# Side-chain replacements in a nanobody modelled against migration and invasion enhancer 1

The target was migration and invasion enhancer 1 from Nematocera, possibly a single domain of the protein. The site was a largely helical surface with an adjoining loop, and the binder was a nanobody (VHH). All complexes were modelled, and all binding outcomes were predicted from them rather than measured.

Target sequence: MSQREELNQKPHVDIEYCNVCNSKPQCLELAGLIREQIPEAEVVCRTGRRGSFEVQINDTLVHSKLSSLAFPRYEEVVQNVRNARDGLPVNKVTEQPITDCVVQ

Starting nanobody: QVQLVESGGALVQPGGSLRLSCAASGFSISTYTMRWYRQAPGKEREWVAGIAAFTGQISYEDSVKGRFTISRDDARNTVYLQMNSLKPEDTAVYYCAAVKYEEESAFKPKYYWGQGTQVTVSS

The two are predicted to dock like this:
């Protein structure tokens, strides 16, 4: 049998953004970074809800601006897309509130 | 018209420091993603560092993290790369690039490139 990965190992990235918030440039910039580093990825920027910047990879939500009130770290999104390409788990971008006291 | 000019490349000893400058003319860098790339002889051009246009996020290639610092001075229309703790592996031509991602998601972004500046770290 072939050692090839399963069919359709191409990551599918969907980014919903707020057009009235003028967030399209952020979407295009993130999409461009993803395409440059993972050329096989399909990336779609689409308009959506007010205040949104919602990143899904293979239908898994990895970042929500509606929830976090922040844009995602681009490097973390790119790493999740790379994980999806490689058949590894896709997880939410780390968004733990830093305002919590951390015993260190 | 549109021009990027790098400067500051030199021959330095290992452990030394250099500051590269990338002066832009014919456009404002404030709305562009600005990046540094480098190309060693016989190798492909590789990304080194970048500043995103709109989020301002700064990122580095792993081998330069903690040693290199990218910065932007919009008033001087100039991008810098401060290089510390230089190693022979850092020897390359360093290129500045300006990138603006277009409305058309299916097409490659347009890059503007400088001519490059030579950095040589002799062992």
């Amino acid at each position: 049998m072939s050692q090839r990965e399963e069919l359709n190992q191409k990551p599918h990235v969907d980014i919903e953004y707020c057009n009235v918030c003028n967030s399209k440039p952020q979407c295009l910039e993130l999409a461009g970074l993803i395409r440059e580093q993972i050329p096989e990825a399909e990336v779609v920027c689409r308009t959506g809800r007010r205040g949104s910047f919602e990143v899904q990879i293979n239908d898994t939500l990895v970042h929500s601006k509606l929830s976090s009130l922040a844009f995602p770290r681009y490097e973390e999104v790119v790493q999740n897309v790379r994980n999806a390409r490689d058949g590894l788990p896709v997880n939410k971008v780390t968004e733990q509130p830093i305002t919590d006291c951390v015993v260190q | 018209q549109v021009q990027l000019v790098e400067s500051g490349g030199a021959l330095v000893q290992p452990g030394g420091s250099l500051r590269l400058s990338c002066a832009a003319s014919g456009f404002s860098i404030s709305t562009y993603t600005m990046r540094w790339y480098r190309q060693a002889p016989g190798k492909e051009r590789e990304w080194v560092a970048g500043i995103a246009a709109f989020t301002g996020q700064i990122s580095y290639e792993d081998s330069v993290k903690g040693r290199f610092t990218i910065s932007r001075d919009d008033a001087r229309n100039t991008v810098y790369l401060q290089m510390n703790s230089l190693k022979p592996e850092d020897t390359a031509v360093y290129y500045c690039a300006a990138v603006k991602y277009e409305e058309e998601s299916a097409f490659k972004p347009k890059y503007y490139w400088g001519q490059g500046t030579q950095v040589t770290v002799s062992s």

Residues were numbered sequentially along each chain, without an antibody scheme. Each mutant was made from and compared with the parent, the best design up to that point.

## CDR3 and the target helix

Tyr111Arg, in the third complementarity-determining region (CDR3), lowered predicted affinity. Tyr111 had rested against target Glu36 and formed a hydrogen bond to it, whereas the mutant could not be placed reliably on the target. Arginine might seem a natural partner for glutamate, but Glu36 already had a salt bridge with binder Arg35, and a second positive charge may have been a poor substitute for the ring. The starting design remained the parent.

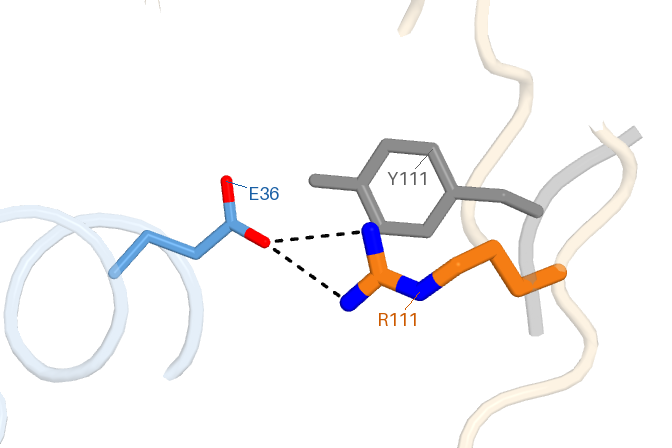
Tyr111Arg near target Glu36, with the old side chain in gray, the new one in orange and the target in blue. In every panel, a dashed line is a polar contact in that particular model; the text follows the consensus of the predictions, so the two can differ.

Ala106Asn was predicted to boost binding greatly. Ala106 had made no consistent contact, while Asn106 formed a hydrogen bond through its backbone to target Arg35. The neighbouring binder residue, Phe107, also gained packing against target Leu28, Ala31 and Arg35. Asparagine readily adopts turn conformations, so it may have acted by shaping the loop. This mutant became the parent.

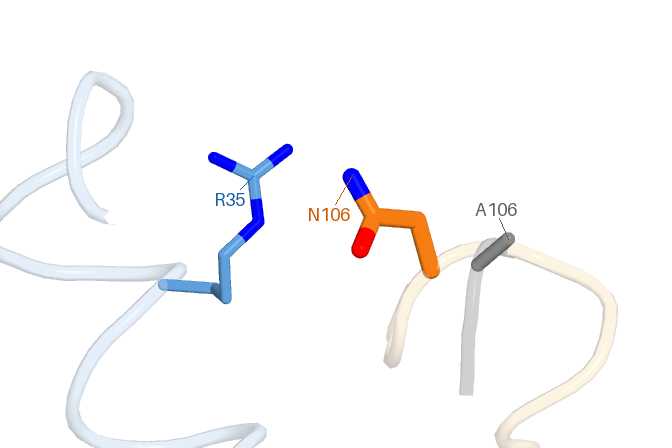
Ala106Asn beside target Arg35.

Tyr101His was strongly disfavored by the calculation. In the parent, Tyr101 lay across target Glu29, Gly32 and Glu36 and formed a hydrogen bond to Glu36. With histidine, no dependable complex emerged. A glycine leaves room on a helix for a flat ring, and the smaller imidazole probably could not both cover that patch and reach the glutamate.

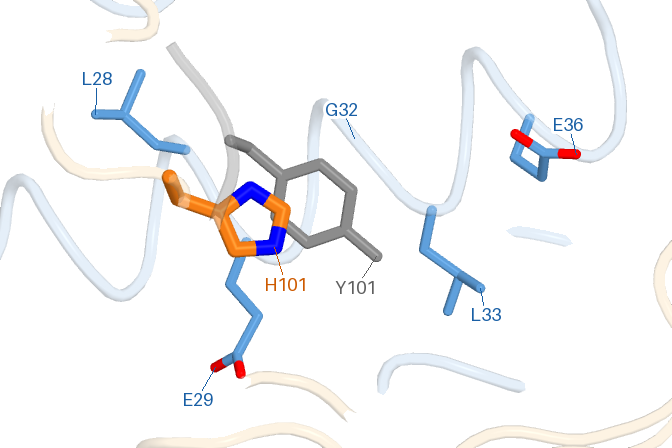
Tyr101His with target Leu28, Glu29, Gly32, Leu33 and Glu36.

Phe107Leu left predicted affinity essentially unchanged and was not retained. The phenyl ring had touched target Leu28, Ala31 and Arg35 on the helix and Val43 and Cys45 on a strand. Leucine kept only Leu28 and Ala31. The Asn106 backbone hydrogen bond also disappeared, as did packing between binder Ala52 and target Tyr74. These losses carried no evident cost, suggesting that hydrophobic cover of Leu28 and Ala31 was sufficient here.

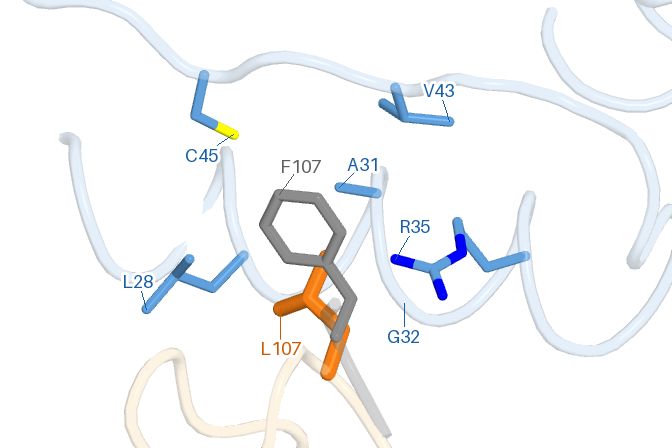
Phe107Leu with target Leu28, Ala31, Arg35, Val43 and Cys45.

Predicted affinity fell with Asn106Lys. The backbone hydrogen bond to target Arg35 gave way to a glancing contact. Lysine may have altered the loop's shape, and its positive charge was unlikely to help beside an arginine.

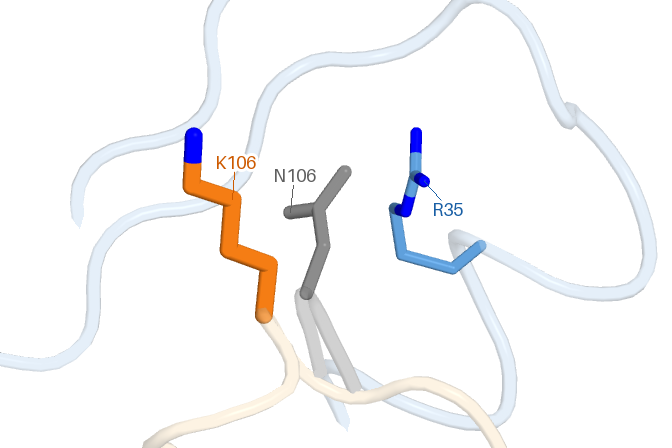
Asn106Lys beside target Arg35.

Pro109Arg was predicted to diminish binding sharply. Pro109 had sat against target Glu36, and the mutant had no well-defined position on the target. Proline is compact and restricts the backbone, properties that may have mattered more than the chance of another charge pair.

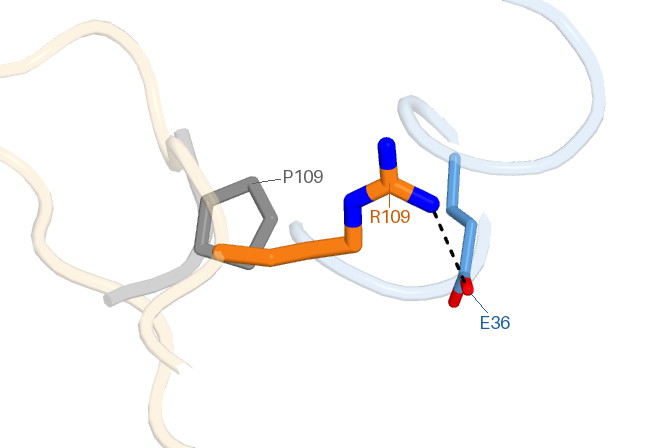
Pro109Arg near target Glu36.

The calculation disfavored Asn106Gln. Glutamine preserved both the amide chemistry and the backbone hydrogen bond to target Arg35, so the contacts did not explain the decline. Its additional methylene may have made it less suited to the local turn.

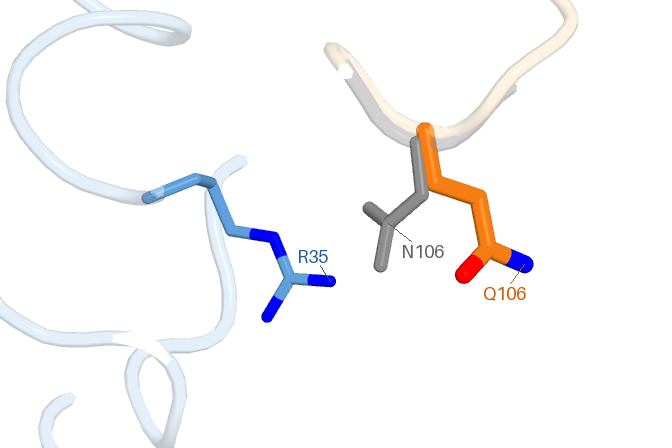
Asn106Gln beside target Arg35.

Asn106His reduced predicted affinity. Histidine only grazed target Arg35, without the backbone hydrogen bond. In CDR2, Phe54 gained a backbone hydrogen bond to target Glu29, while Thr55 lost contact with target Phe71. Alanine, lysine, glutamine and histidine all ranked below asparagine, pointing to a preference for its particular geometry over polarity in general.

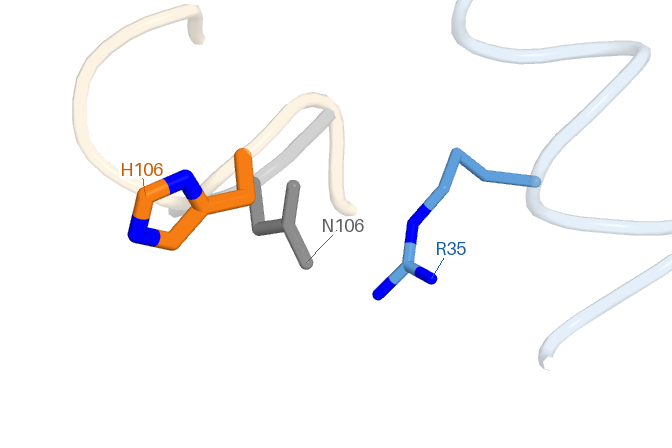
Asn106His beside target Arg35.

## CDR2 and the aromatic contacts

With Phe54Ser, predicted affinity fell steeply. The Phe54 ring had covered target Pro25 and Gln26, near the start of the helix, and the serine mutant gave no trustworthy binding arrangement. Aromatic rings stack well on proline, and a small polar side chain presumably could not replace that surface.

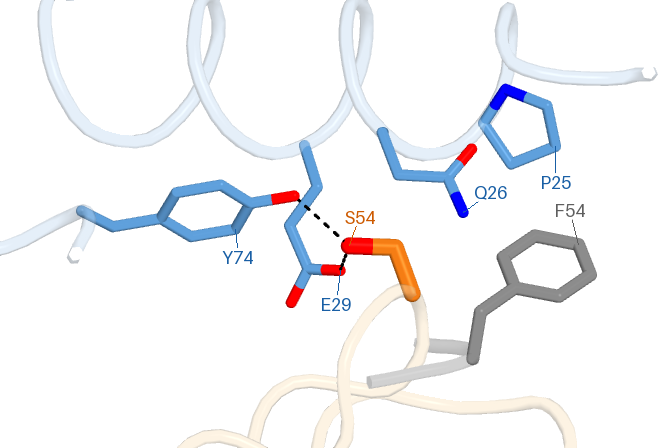
Phe54Ser with target Pro25, Gln26, Glu29 and Tyr74.

Thr55Gly made little difference to predicted binding, and the parent was kept. Threonine had leaned on target Phe71, whereas glycine only brushed target Gln96, Asp100 and Val102. Binder Phe54 meanwhile gained packing and a backbone hydrogen bond with target Glu29. Either the threonine contact contributed little or these gains offset its loss.

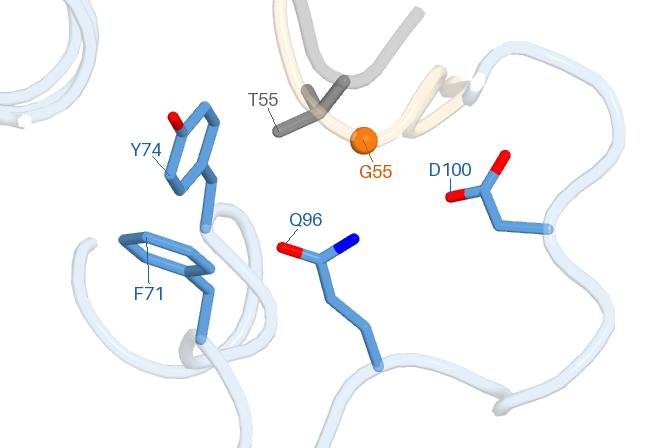
Thr55Gly with target Phe71, Tyr74, Gln96 and Asp100.

Phe107Tyr, in CDR3, was predicted to diminish binding. Tyrosine retained the contacts with target Leu28, Ala31, Arg35, Val43 and Cys45 and added a hydrogen bond to the Cys45 backbone. The contacts alone therefore did not account for the result. Since nonpolar leucine was tolerated, one possibility was that removing water from the hydroxyl cost more than the new bond returned.

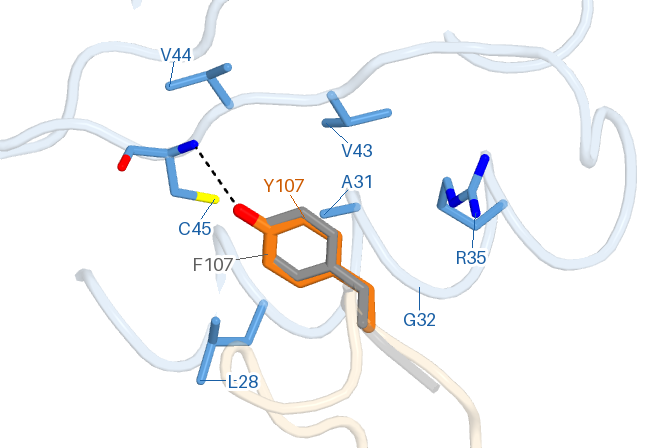
Phe107Tyr with target Leu28, Ala31, Arg35, Val43 and Cys45.

Phe54Val, in CDR2, was heavily disfavored by the calculation. Where phenylalanine had lain over target Pro25 and Gln26, valine left the nanobody's placement uncertain. Together with the serine result, this suggested that hydrophobicity was not enough and that the ring's reach or flat face was needed.

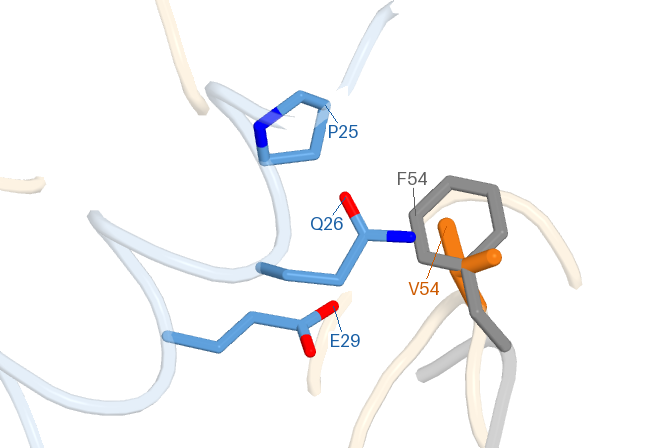
Phe54Val with target Pro25, Gln26 and Glu29.

## CDR3 and CDR1 around target Glu36

Tyr101Arg caused a large fall in predicted affinity. Tyrosine had spanned target Glu29, Gly32 and Glu36, with a hydrogen bond to Glu36, but no reliable complex was obtained with arginine. As with histidine, the likely problem was loss of the phenol's fit along the helix, for which a positive charge near the glutamates did not compensate.

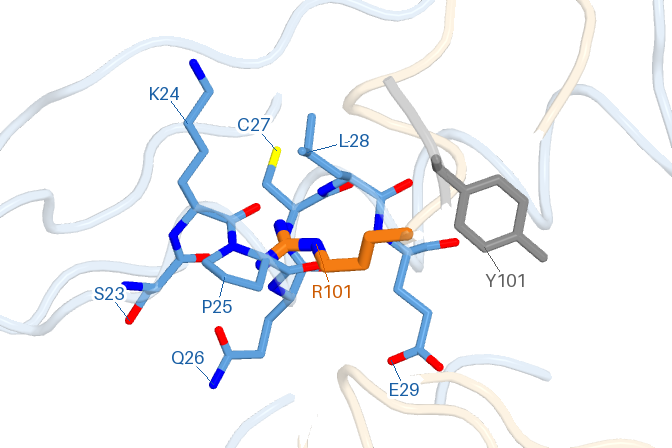
Tyr101Arg laid onto the parent's pose, with target residues Ser23 through Glu29.

For Pro109His, the calculation predicted much weaker binding. Proline had packed against target Glu36, and the histidine mutant lacked a settled orientation on the target. The similar outcomes with histidine and arginine were consistent with a need for a small, conformationally restricted residue.

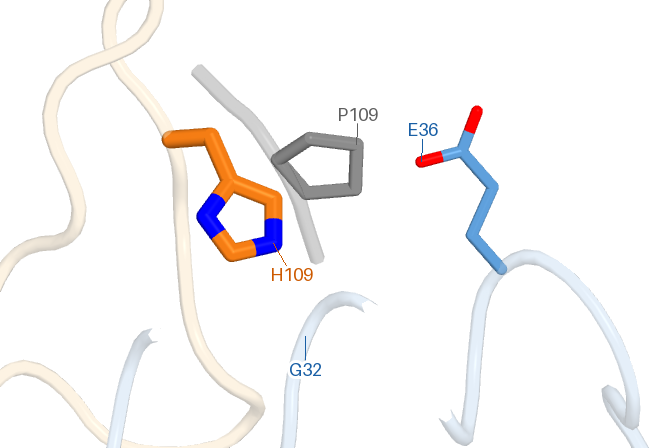
Pro109His with target Gly32 and Glu36.

Arg35Ser, in the binder's CDR1, lowered predicted affinity greatly. It removed the salt bridge to target Glu36, and the resulting complex could not be modelled with confidence. Serine has neither the charge nor the length to reproduce that pairing.

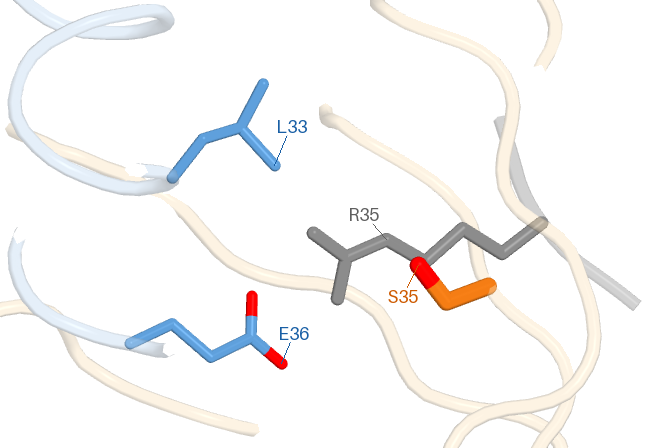
Binder Arg35Ser with target Leu33 and Glu36.

Binder Arg35Gln was strongly disfavored by the calculation. The salt bridge to target Glu36 was lost, and glutamine found no lasting contact of its own. Binder Gln57 gained packing with target Gln96, while binder Ala52 lost its contact with target Tyr74. Neither a short nor a longer neutral polar residue could stand in for arginine, which implicated the charge pair.

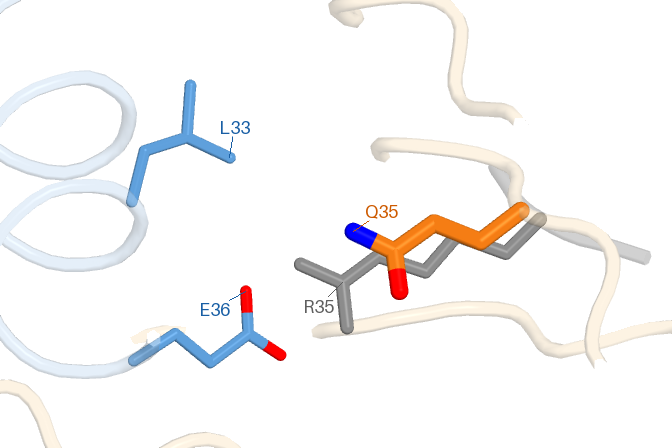
Binder Arg35Gln with target Leu33 and Glu36.

## CDR2 between the helix and target Tyr74

Predicted affinity rose with Ala52Phe. Alanine had touched only target Tyr74, whereas phenylalanine kept that contact and extended to target Glu29 and Leu33. Binder Phe54 gained packing and a backbone hydrogen bond with Glu29, while binder Thr33 lost its hydrogen bond to the same residue. The ring probably filled space between the helix and Tyr74. This seemed the likelier source of the rise, because the same Phe54 contacts had appeared in Thr55Gly without net benefit. The replacement was retained.

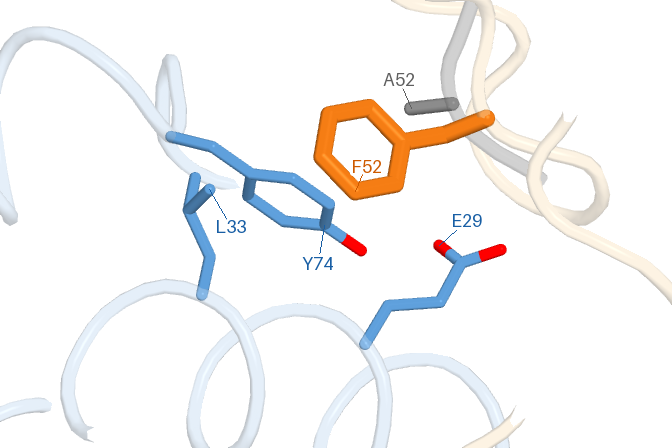
Ala52Phe with target Glu29, Leu33 and Tyr74.

## The interface as a whole

The best design in the series carried Ala106Asn and Ala52Phe. Its predicted binding was far better than that of the starting nanobody, and its interface was modelled with confidence.

Final nanobody: QVQLVESGGALVQPGGSLRLSCAASGFSISTYTMRWYRQAPGKEREWVAGIFAFTGQISYEDSVKGRFTISRDDARNTVYLQMNSLKPEDTAVYYCAAVKYEEESNFKPKYYWGQGTQVTVSS

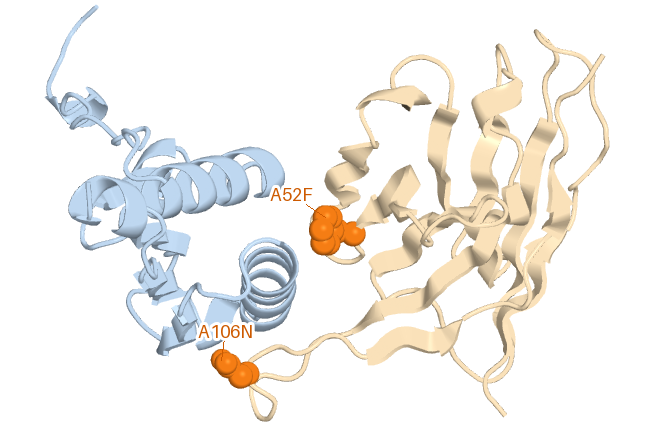
The final complex, with the target in pale blue, the binder in pale orange and the side chains introduced by Ala52Phe and Ala106Asn as orange spheres.

The predictions favored a binder that surrounded target Glu36 with a salt bridge from Arg35, hydrogen bonds from Tyr101 and Tyr111, and compact packing from Pro109. In CDR2 they favored aromatic rings, with Phe54 over target Pro25 and Gln26 and Phe52 against target Glu29, Leu33 and Tyr74. In CDR3 they preferred asparagine at position 106, followed by a nonpolar residue, phenylalanine or leucine, facing target Leu28 and Ala31. Binder position 55 tolerated the loss of its side chain.

The calculation disfavored neutral polar residues at binder position 35, small side chains at 54, histidine at 101 or 109, and a ring hydroxyl at 107. It also disfavored arginine at 101, 109 and 111, despite the nearby glutamate. On this acidic patch, predicted binding was best served by keeping the existing charge pair and enclosing it with closely fitting rings.